A minibinder on the helical surface of a Limosilactobacillus dUTPase

The starting design is a 70-residue minibinder that lays its first, third and fourth helices against a largely helical patch of a dUTPase from Limosilactobacillus. All the structures and binding outcomes described here are computed predictions, not experimental measurements.

Target sequence: MINWTTLLHQVIDLELDVDEAKELTIGPEARKQTIFVALDVELAKLANSNGWFNVLDQPTEDAPKAFEHYLKSLELLLLFSAKQQWTHLIVMDQKQWDLIKRTKPTTKLADLNKQYLAIKHFLNDAYYNHRQESFRHAWHLLIKWGMVDLGFSSEEITTKYKELIEQQRAHWVKD

Starting binder sequence: STPAEDAAAIRLFLRVFFEANGHSPYLETGMTSLEGFSDEQQRQIAILLEQAKDPDFARSVLRFLGYKVK

Folding the sequences together gives this model.
């Protein structure tokens, strides 16, 4: 089982270091909105890495980019949870973990559409209506999407998430 | 950091968390009622409270929220 609190701690420390290095002067609500907009973009890039929905263009299939966008989506959703003071919602016990892991993979185009739209609906409902249950649903769907539908392992996520954190730190904080 | 600074960070984290989630602003000797949270949320909070015994995690979250902590 992934320790989501450890991953949250890692991205918070990264954000604190990056914020200090960039010396940003935006208010707390603008920072939350920035995280939410960035998350919205990364979820769209994750979907586009497969491109199941492309009716006018050729589908994009790029598994390495899918993993990158998935990890960035995890970073941003975890940051959002802490900014909302909903840190309790990202932790889970072994029973919840096992239930998600046993979910049937989503493969059909129509069902992938519904899943993506549900994630976006629940995130918007969580943000605008302050609905903790909607945040939890979006979170569980994101875990399921990466680990069940895309088949990313716990070891891959944990190891590469930390590598991504350190790459991002080196880019913004080095001098 | 000192043990006193560590304890203060953990207490502040708990106060901030419970106030934000619609509970009493006072933590009476760490005995905060979970009444009003769903059964699922109560399990999640128990896990979080065990993890928040790490004062470095508590500090990081508090600083991210704009609090000044030692």

The binder's fourth helix sets Phe57 against the target's Thr5, Leu8 and His9, and Phe64 among the target's Ile12, Glu15, Leu79, Ala82 and Lys83. Its first and third helices meet the target stretch from Gln85 to Asp93, and they converge on the target's His88, which touches the binder's Phe17, Gln44, Ile45 and Leu48. Each variant is built on the best design so far and compared with it, beginning with this one.

The first variant has methionine in place of Phe17 and ranks far worse. In the binder's first helix, Phe17 rests against the target's His88. Methionine is also hydrophobic, but it is flexible and has no flat face to offer a histidine, so the ring may be what matters. The model cannot place this variant on the target with confidence, which leaves the methionine's contacts unknown.

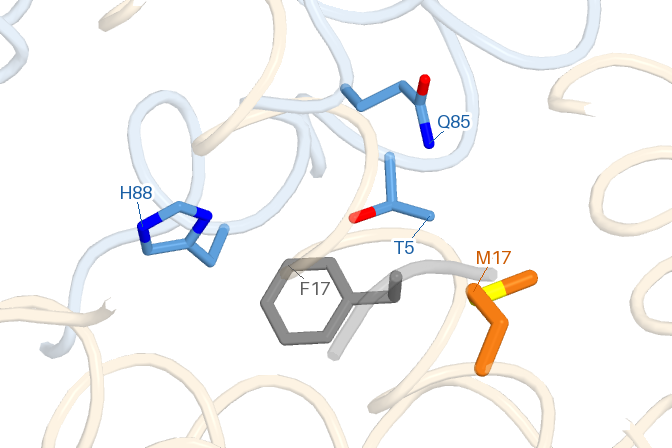
Methionine in place of Phe17, overlaid on the earlier pose near target Thr5, Gln85 and His88, with the old side chain gray, the new one orange and the target's residues blue. Here and below, any dashes link polar atoms that lie close in one sampled model; the text counts only contacts that most of the models share.

Methionine in place of Phe17, combined with lysine in place of Gln44, also ranks far worse. From the third helix, Gln44 lies against the target's His88 and Val91 and hydrogen bonds to the backbone of target Leu89 and Val91. Lysine can donate hydrogen bonds but cannot accept them as an amide does. No reliable pose emerges, and because the methionine alone is so damaging, the lysine's own effect cannot be read.

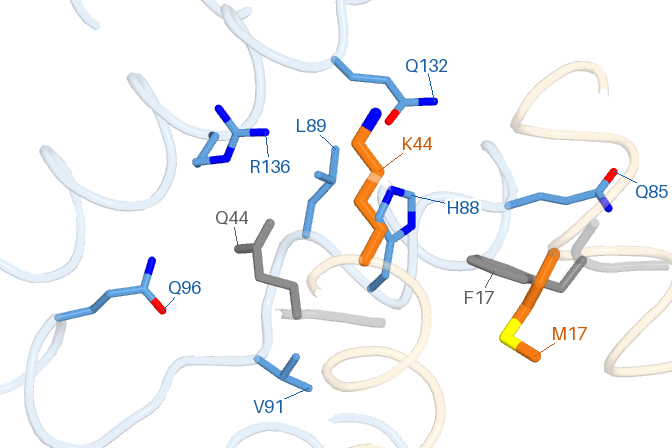
Lysine in place of Gln44 and methionine in place of Phe17, overlaid on the earlier pose near target His88, Leu89 and Val91.

With serine in place of Gln41 and asparagine in place of Gln51, the binder is far less likely to bind, by the model. Both glutamines are in the third helix: Gln41 touches the target's Leu89 and hydrogen bonds to its Gln132, while Gln51 hydrogen bonds to its Thr5. The replacements are polar but shorter and may not reach these partners. The placement becomes uncertain, and neither edit can be singled out.

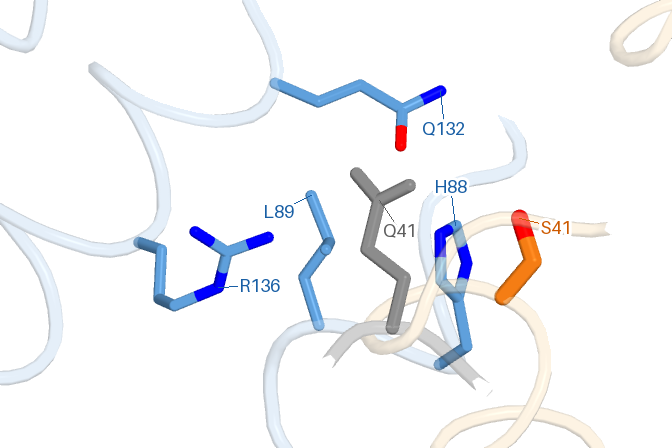
Serine in place of Gln41, overlaid on the earlier pose near target Leu89 and Gln132.

A variant carrying asparagine in place of Leu48 and threonine in place of Leu65 ranks far worse. Leu48, in the third helix, covers the target's Thr87 and His88, and Leu65, in the fourth, leans on its Lys83 and Gln85. Leucine suits such sites because even polar residues have carbon surfaces to pack against. Making both positions more polar plausibly weakens that packing, though there is no dependable structure to confirm it.

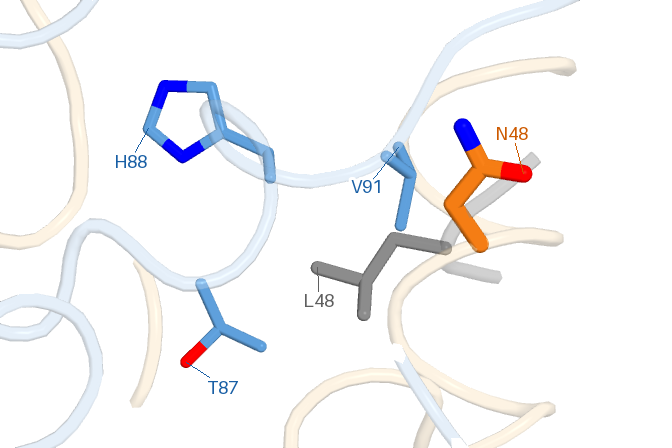
Asparagine in place of Leu48, overlaid on the earlier pose near target Thr87, His88 and Val91.

Histidine in place of Glu40 leaves the design ranking far worse. This third-helix glutamate only grazes the target's Gln96 and Arg136, so its contacts hardly account for the loss of a credible pose. One possibility is that its negative charge complements the arginine even at a distance, which a mostly neutral histidine would not do.

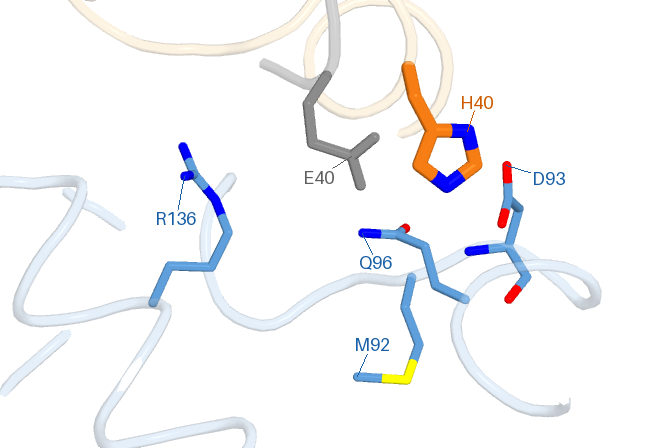
Histidine in place of Glu40, overlaid on the earlier pose near target Gln96 and Arg136.

Valine in place of Leu48, with no other edit, ranks far worse. The side chain remains hydrophobic, yet the model no longer settles on a binding mode. Valine is shorter than leucine and branches next to the backbone, which helices tolerate less well. It may fall short of the target's Thr87 and His88, or it may unsettle the binder's third helix.

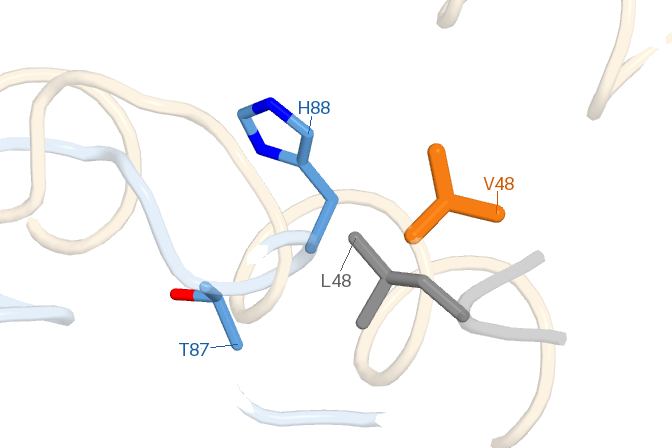
Valine in place of Leu48, overlaid on the earlier pose near target Thr87 and His88.

With glycine in place of Arg43, the model finds the design far less likely to bind. The arginine makes only glancing contact with the target's Asp93, too little to explain why the pose becomes doubtful. Glycine removes a possible charge attraction and also tends to destabilize helices, which could matter beside the binder's Gln44.

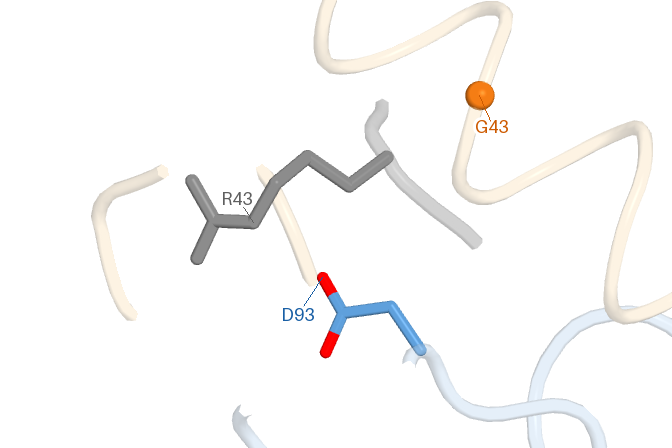
Glycine in place of Arg43, overlaid on the earlier pose near target Asp93.

Leucine in place of Ile47 together with proline in place of Ser60 ranks far worse, with no trustworthy pose. Ile47, in the third helix, lies along the target's Val91, Met92 and Asp93, and leucine changes its shape while keeping its size. Ser60 hydrogen bonds to the target's His9 and Asp13. Proline cannot make those bonds and is liable to kink the fourth helix, so it is the likelier cause, although the two edits are not separated.

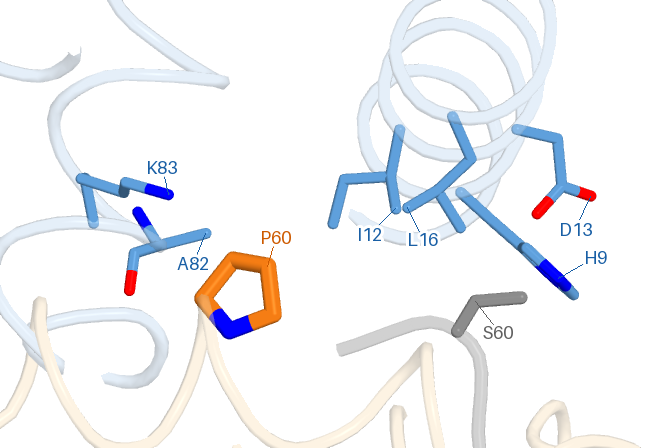
Proline in place of Ser60, overlaid on the earlier pose near target His9, Ile12 and Asp13.

The next variant pairs asparagine in place of Ser60 with tyrosine in place of Leu65, and it ranks far worse. Both edits enlarge side chains on the fourth helix, one facing the target's His9 and Asp13 and the other its Lys83 and Gln85. Crowding at either site could hold the helix away from the target, but the predicted arrangement is too uncertain to tell.

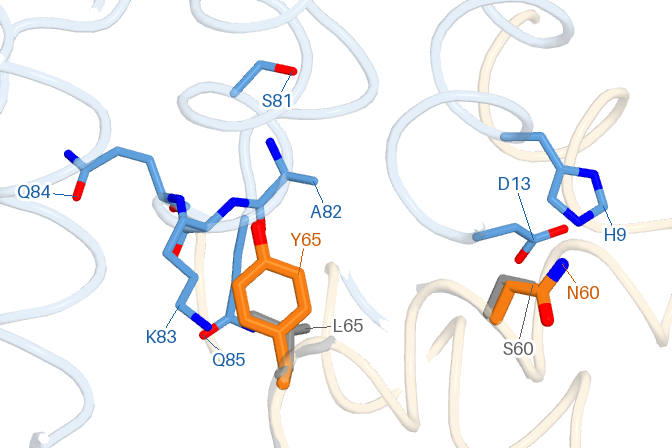
Tyrosine in place of Leu65 and asparagine in place of Ser60, overlaid on the earlier pose near target His9, Asp13, Lys83 and Gln85.

Glutamine in place of Ser60 is, by the model, far less likely to bind. Here position 60 is changed alone, and that is enough to lose a well-defined pose. Glutamine can form hydrogen bonds, so polarity is apparently insufficient. The target's His9 and Asp13 probably lie at a distance that suits the short reach of a serine hydroxyl.

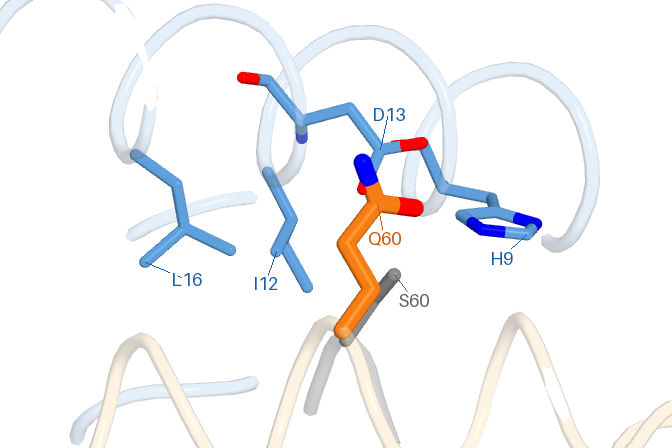
Glutamine in place of Ser60, overlaid on the earlier pose near target His9 and Asp13.

A design with isoleucine in place of Ala20 ranks far worse. The alanine's methyl group, on the first helix, sits against the target's Gln85, which also hydrogen bonds with the binder's Val16 and Asn21. The variant has no convincing placement, perhaps because a bulky, branched side chain prevents so close an approach.

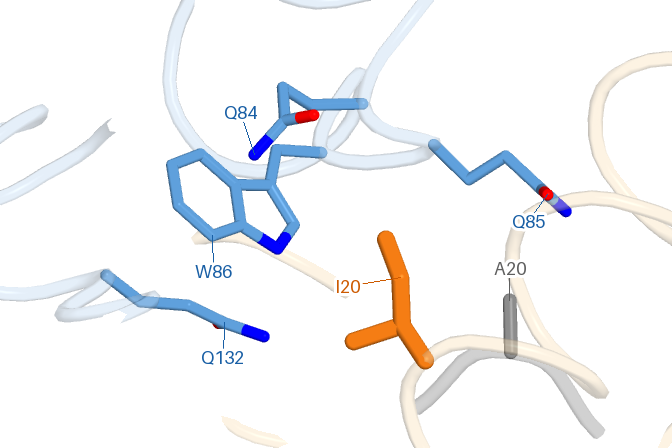
Isoleucine in place of Ala20, overlaid on the earlier pose near target Gln84, Gln85 and Trp86.

Arginine in place of Ser60 ranks far worse. It could in principle form a salt bridge with the target's Asp13, but no secure pose is found. Taken with the glutamine result, this suggests that a long side chain fits poorly here even when its charge is complementary.

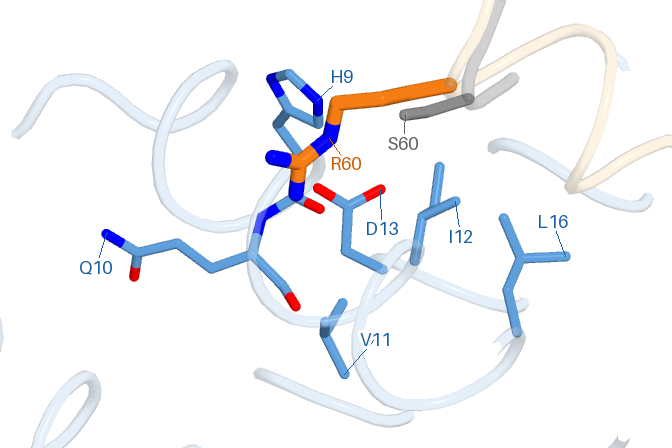
Arginine in place of Ser60, overlaid on the earlier pose near target His9, Ile12 and Asp13.

With leucine in place of Phe17 and asparagine in place of Leu65, the design ranks far worse and its position on the target is unresolved. Leucine, like methionine, lacks the ring that meets the target's His88, and asparagine offers less nonpolar surface to the target's Lys83 and Gln85. Either loss could be responsible.

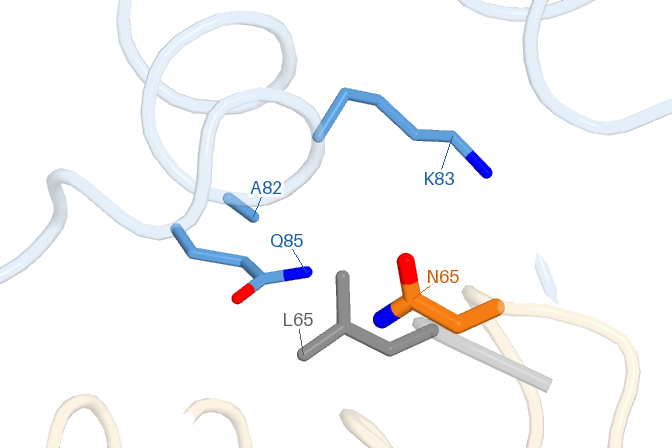
Asparagine in place of Leu65, near target Ala82, Lys83 and Gln85.

Lysine in place of Asp56 makes the binder far less likely to bind, according to the model. This fourth-helix aspartate merely brushes the target's His9, and that contact does not explain why the complex can no longer be predicted reliably. The charge reversal might disturb the binder's own helix, but that is conjecture. None of the edits up to this point is carried forward.

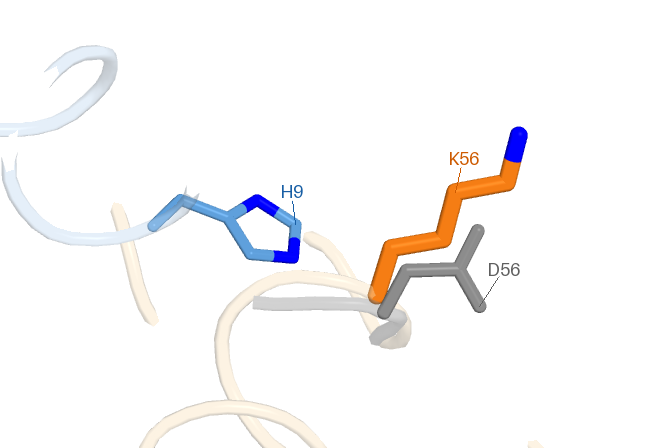
Lysine in place of Asp56, overlaid on the earlier pose near target His9.

Valine in place of Phe64 ranks better and becomes the best design so far. The smaller side chain keeps the contacts with the target's Ile12 and Glu15, gives up packing against its Leu79, Ala82 and Lys83, and picks up its Leu16. The hydrogen bond from the binder's backbone to target Lys83 survives.

The interface also shifts elsewhere. The binder's Phe17 moves from the target's His88 to its Gln85 and Thr87, and the binder's Asn21 now rests on that histidine. The hydrogen bonds from binder Val16 to target Gln85 and from binder Gln44 to the backbone of target Leu89 disappear. Since valine fills less of its own site, the gain may come from this reseating of the binder.

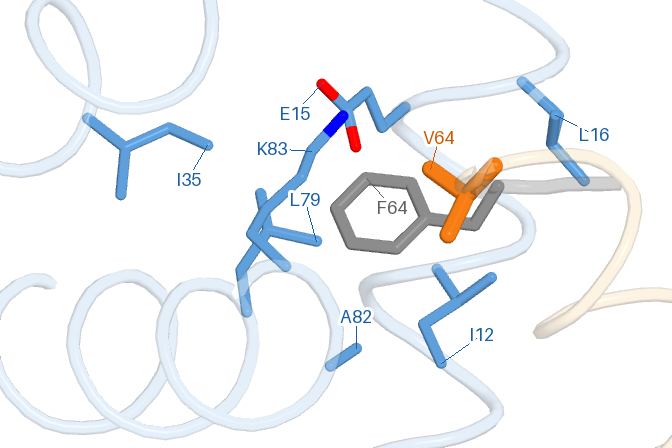
Valine in place of Phe64, near target Ile12, Glu15, Leu16, Leu79, Ala82 and Lys83.

Serine in place of Thr2, with phenylalanine in place of Val64, ranks better again, and both edits are carried forward. Position 2 lies in a loop at the binder's amino terminus and has no lasting contact with the target as either residue. The restored ring leaves the target's Leu16 and again reaches its Leu79, Ala82 and Lys83. A close approach between like charges, binder Arg43 and target Arg136, goes away, as does the packing of binder Phe57 and Val61 on target Thr87.

Fuller packing and less repulsion could both help. However, phenylalanine ranks below valine when Thr2 is present, so the ring cannot simply take the credit. This design differs from the start only by Ser2, whose benefit no direct contact explains.

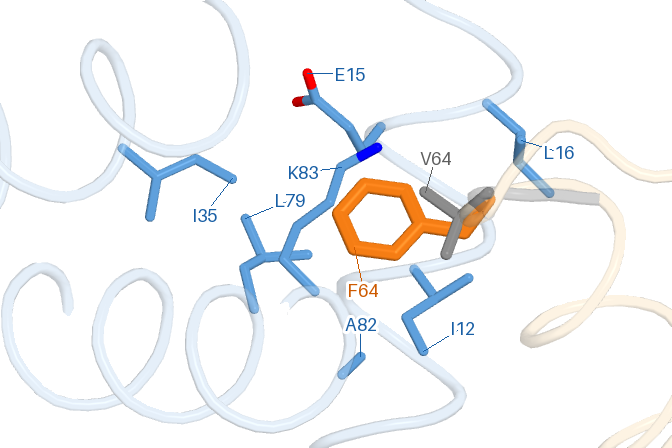
Phenylalanine in place of Val64, near target Ile12, Glu15, Leu79, Ala82 and Lys83.

Asparagine in place of Phe18 and phenylalanine in place of Leu48 together rank far worse, and neither is kept. Phe18, in the first helix, has no persistent target contact but may support the binder's fold. Leu48 now rests on the target's His88, where a larger ring may not fit. The pose is indeterminate and the blame cannot be divided, though every replacement of Leu48 is consistent with a need for leucine's size and shape.

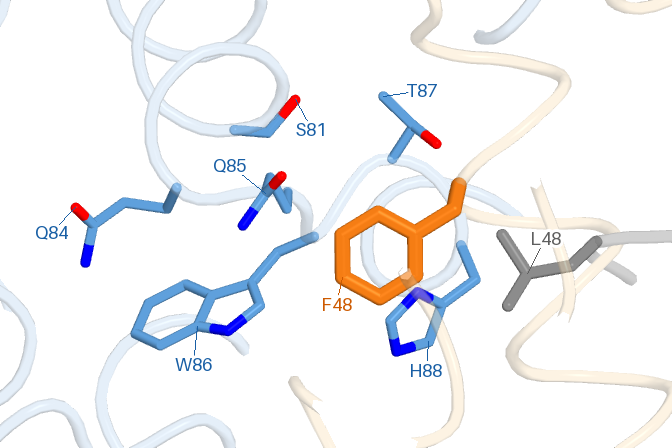
Phenylalanine in place of Leu48, overlaid on the earlier pose near target Thr87 and His88.

The best design overall therefore has serine in place of Thr2 and retains Phe64. It ranks far better than the start, and its interface is predicted with confidence. In it, the binder's Glu40 forms a salt bridge with the target's Arg136, binder Gln44 hydrogen bonds to target Gln132, and binder Gln51 hydrogen bonds to target Thr5 and Thr87. So large a response to so small an edit may partly reflect the sensitivity of the prediction.

Final binder sequence: SSPAEDAAAIRLFLRVFFEANGHSPYLETGMTSLEGFSDEQQRQIAILLEQAKDPDFARSVLRFLGYKVK

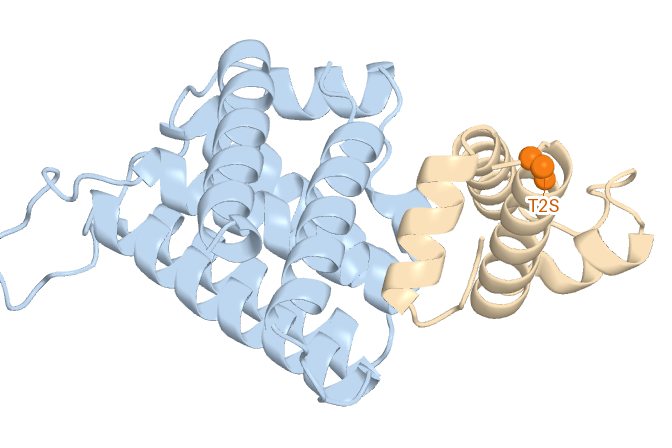
The whole final complex, with the target pale blue, the binder pale orange and the side chain that differs from the start shown as orange spheres.

For this target, the predictions favor a binder that fits closely in two regions. Along the target's helix from Thr5 to Leu16 and beside its Lys83, the fourth helix supplies an aromatic ring at position 57, a small hydroxyl at 60 and hydrophobic side chains at 64 and 65, with room at 64 for valine or phenylalanine. Around the target's Gln85, Thr87 and His88, the favored binder residues are phenylalanine at 17, alanine at 20 and leucine at 48. Amides at binder positions 21, 44 and 51 add hydrogen bonds, and an acid at 40 meets the target's Arg136.

The predictions disfavor long side chains at position 60, bulk at 20, loss of the ring at 17 and shortening at 48. They also argue for caution with glycine or proline in the contacting helices, and with charge changes at 40, 43 and 56, where even residues at the edge of the interface strongly affect predicted binding.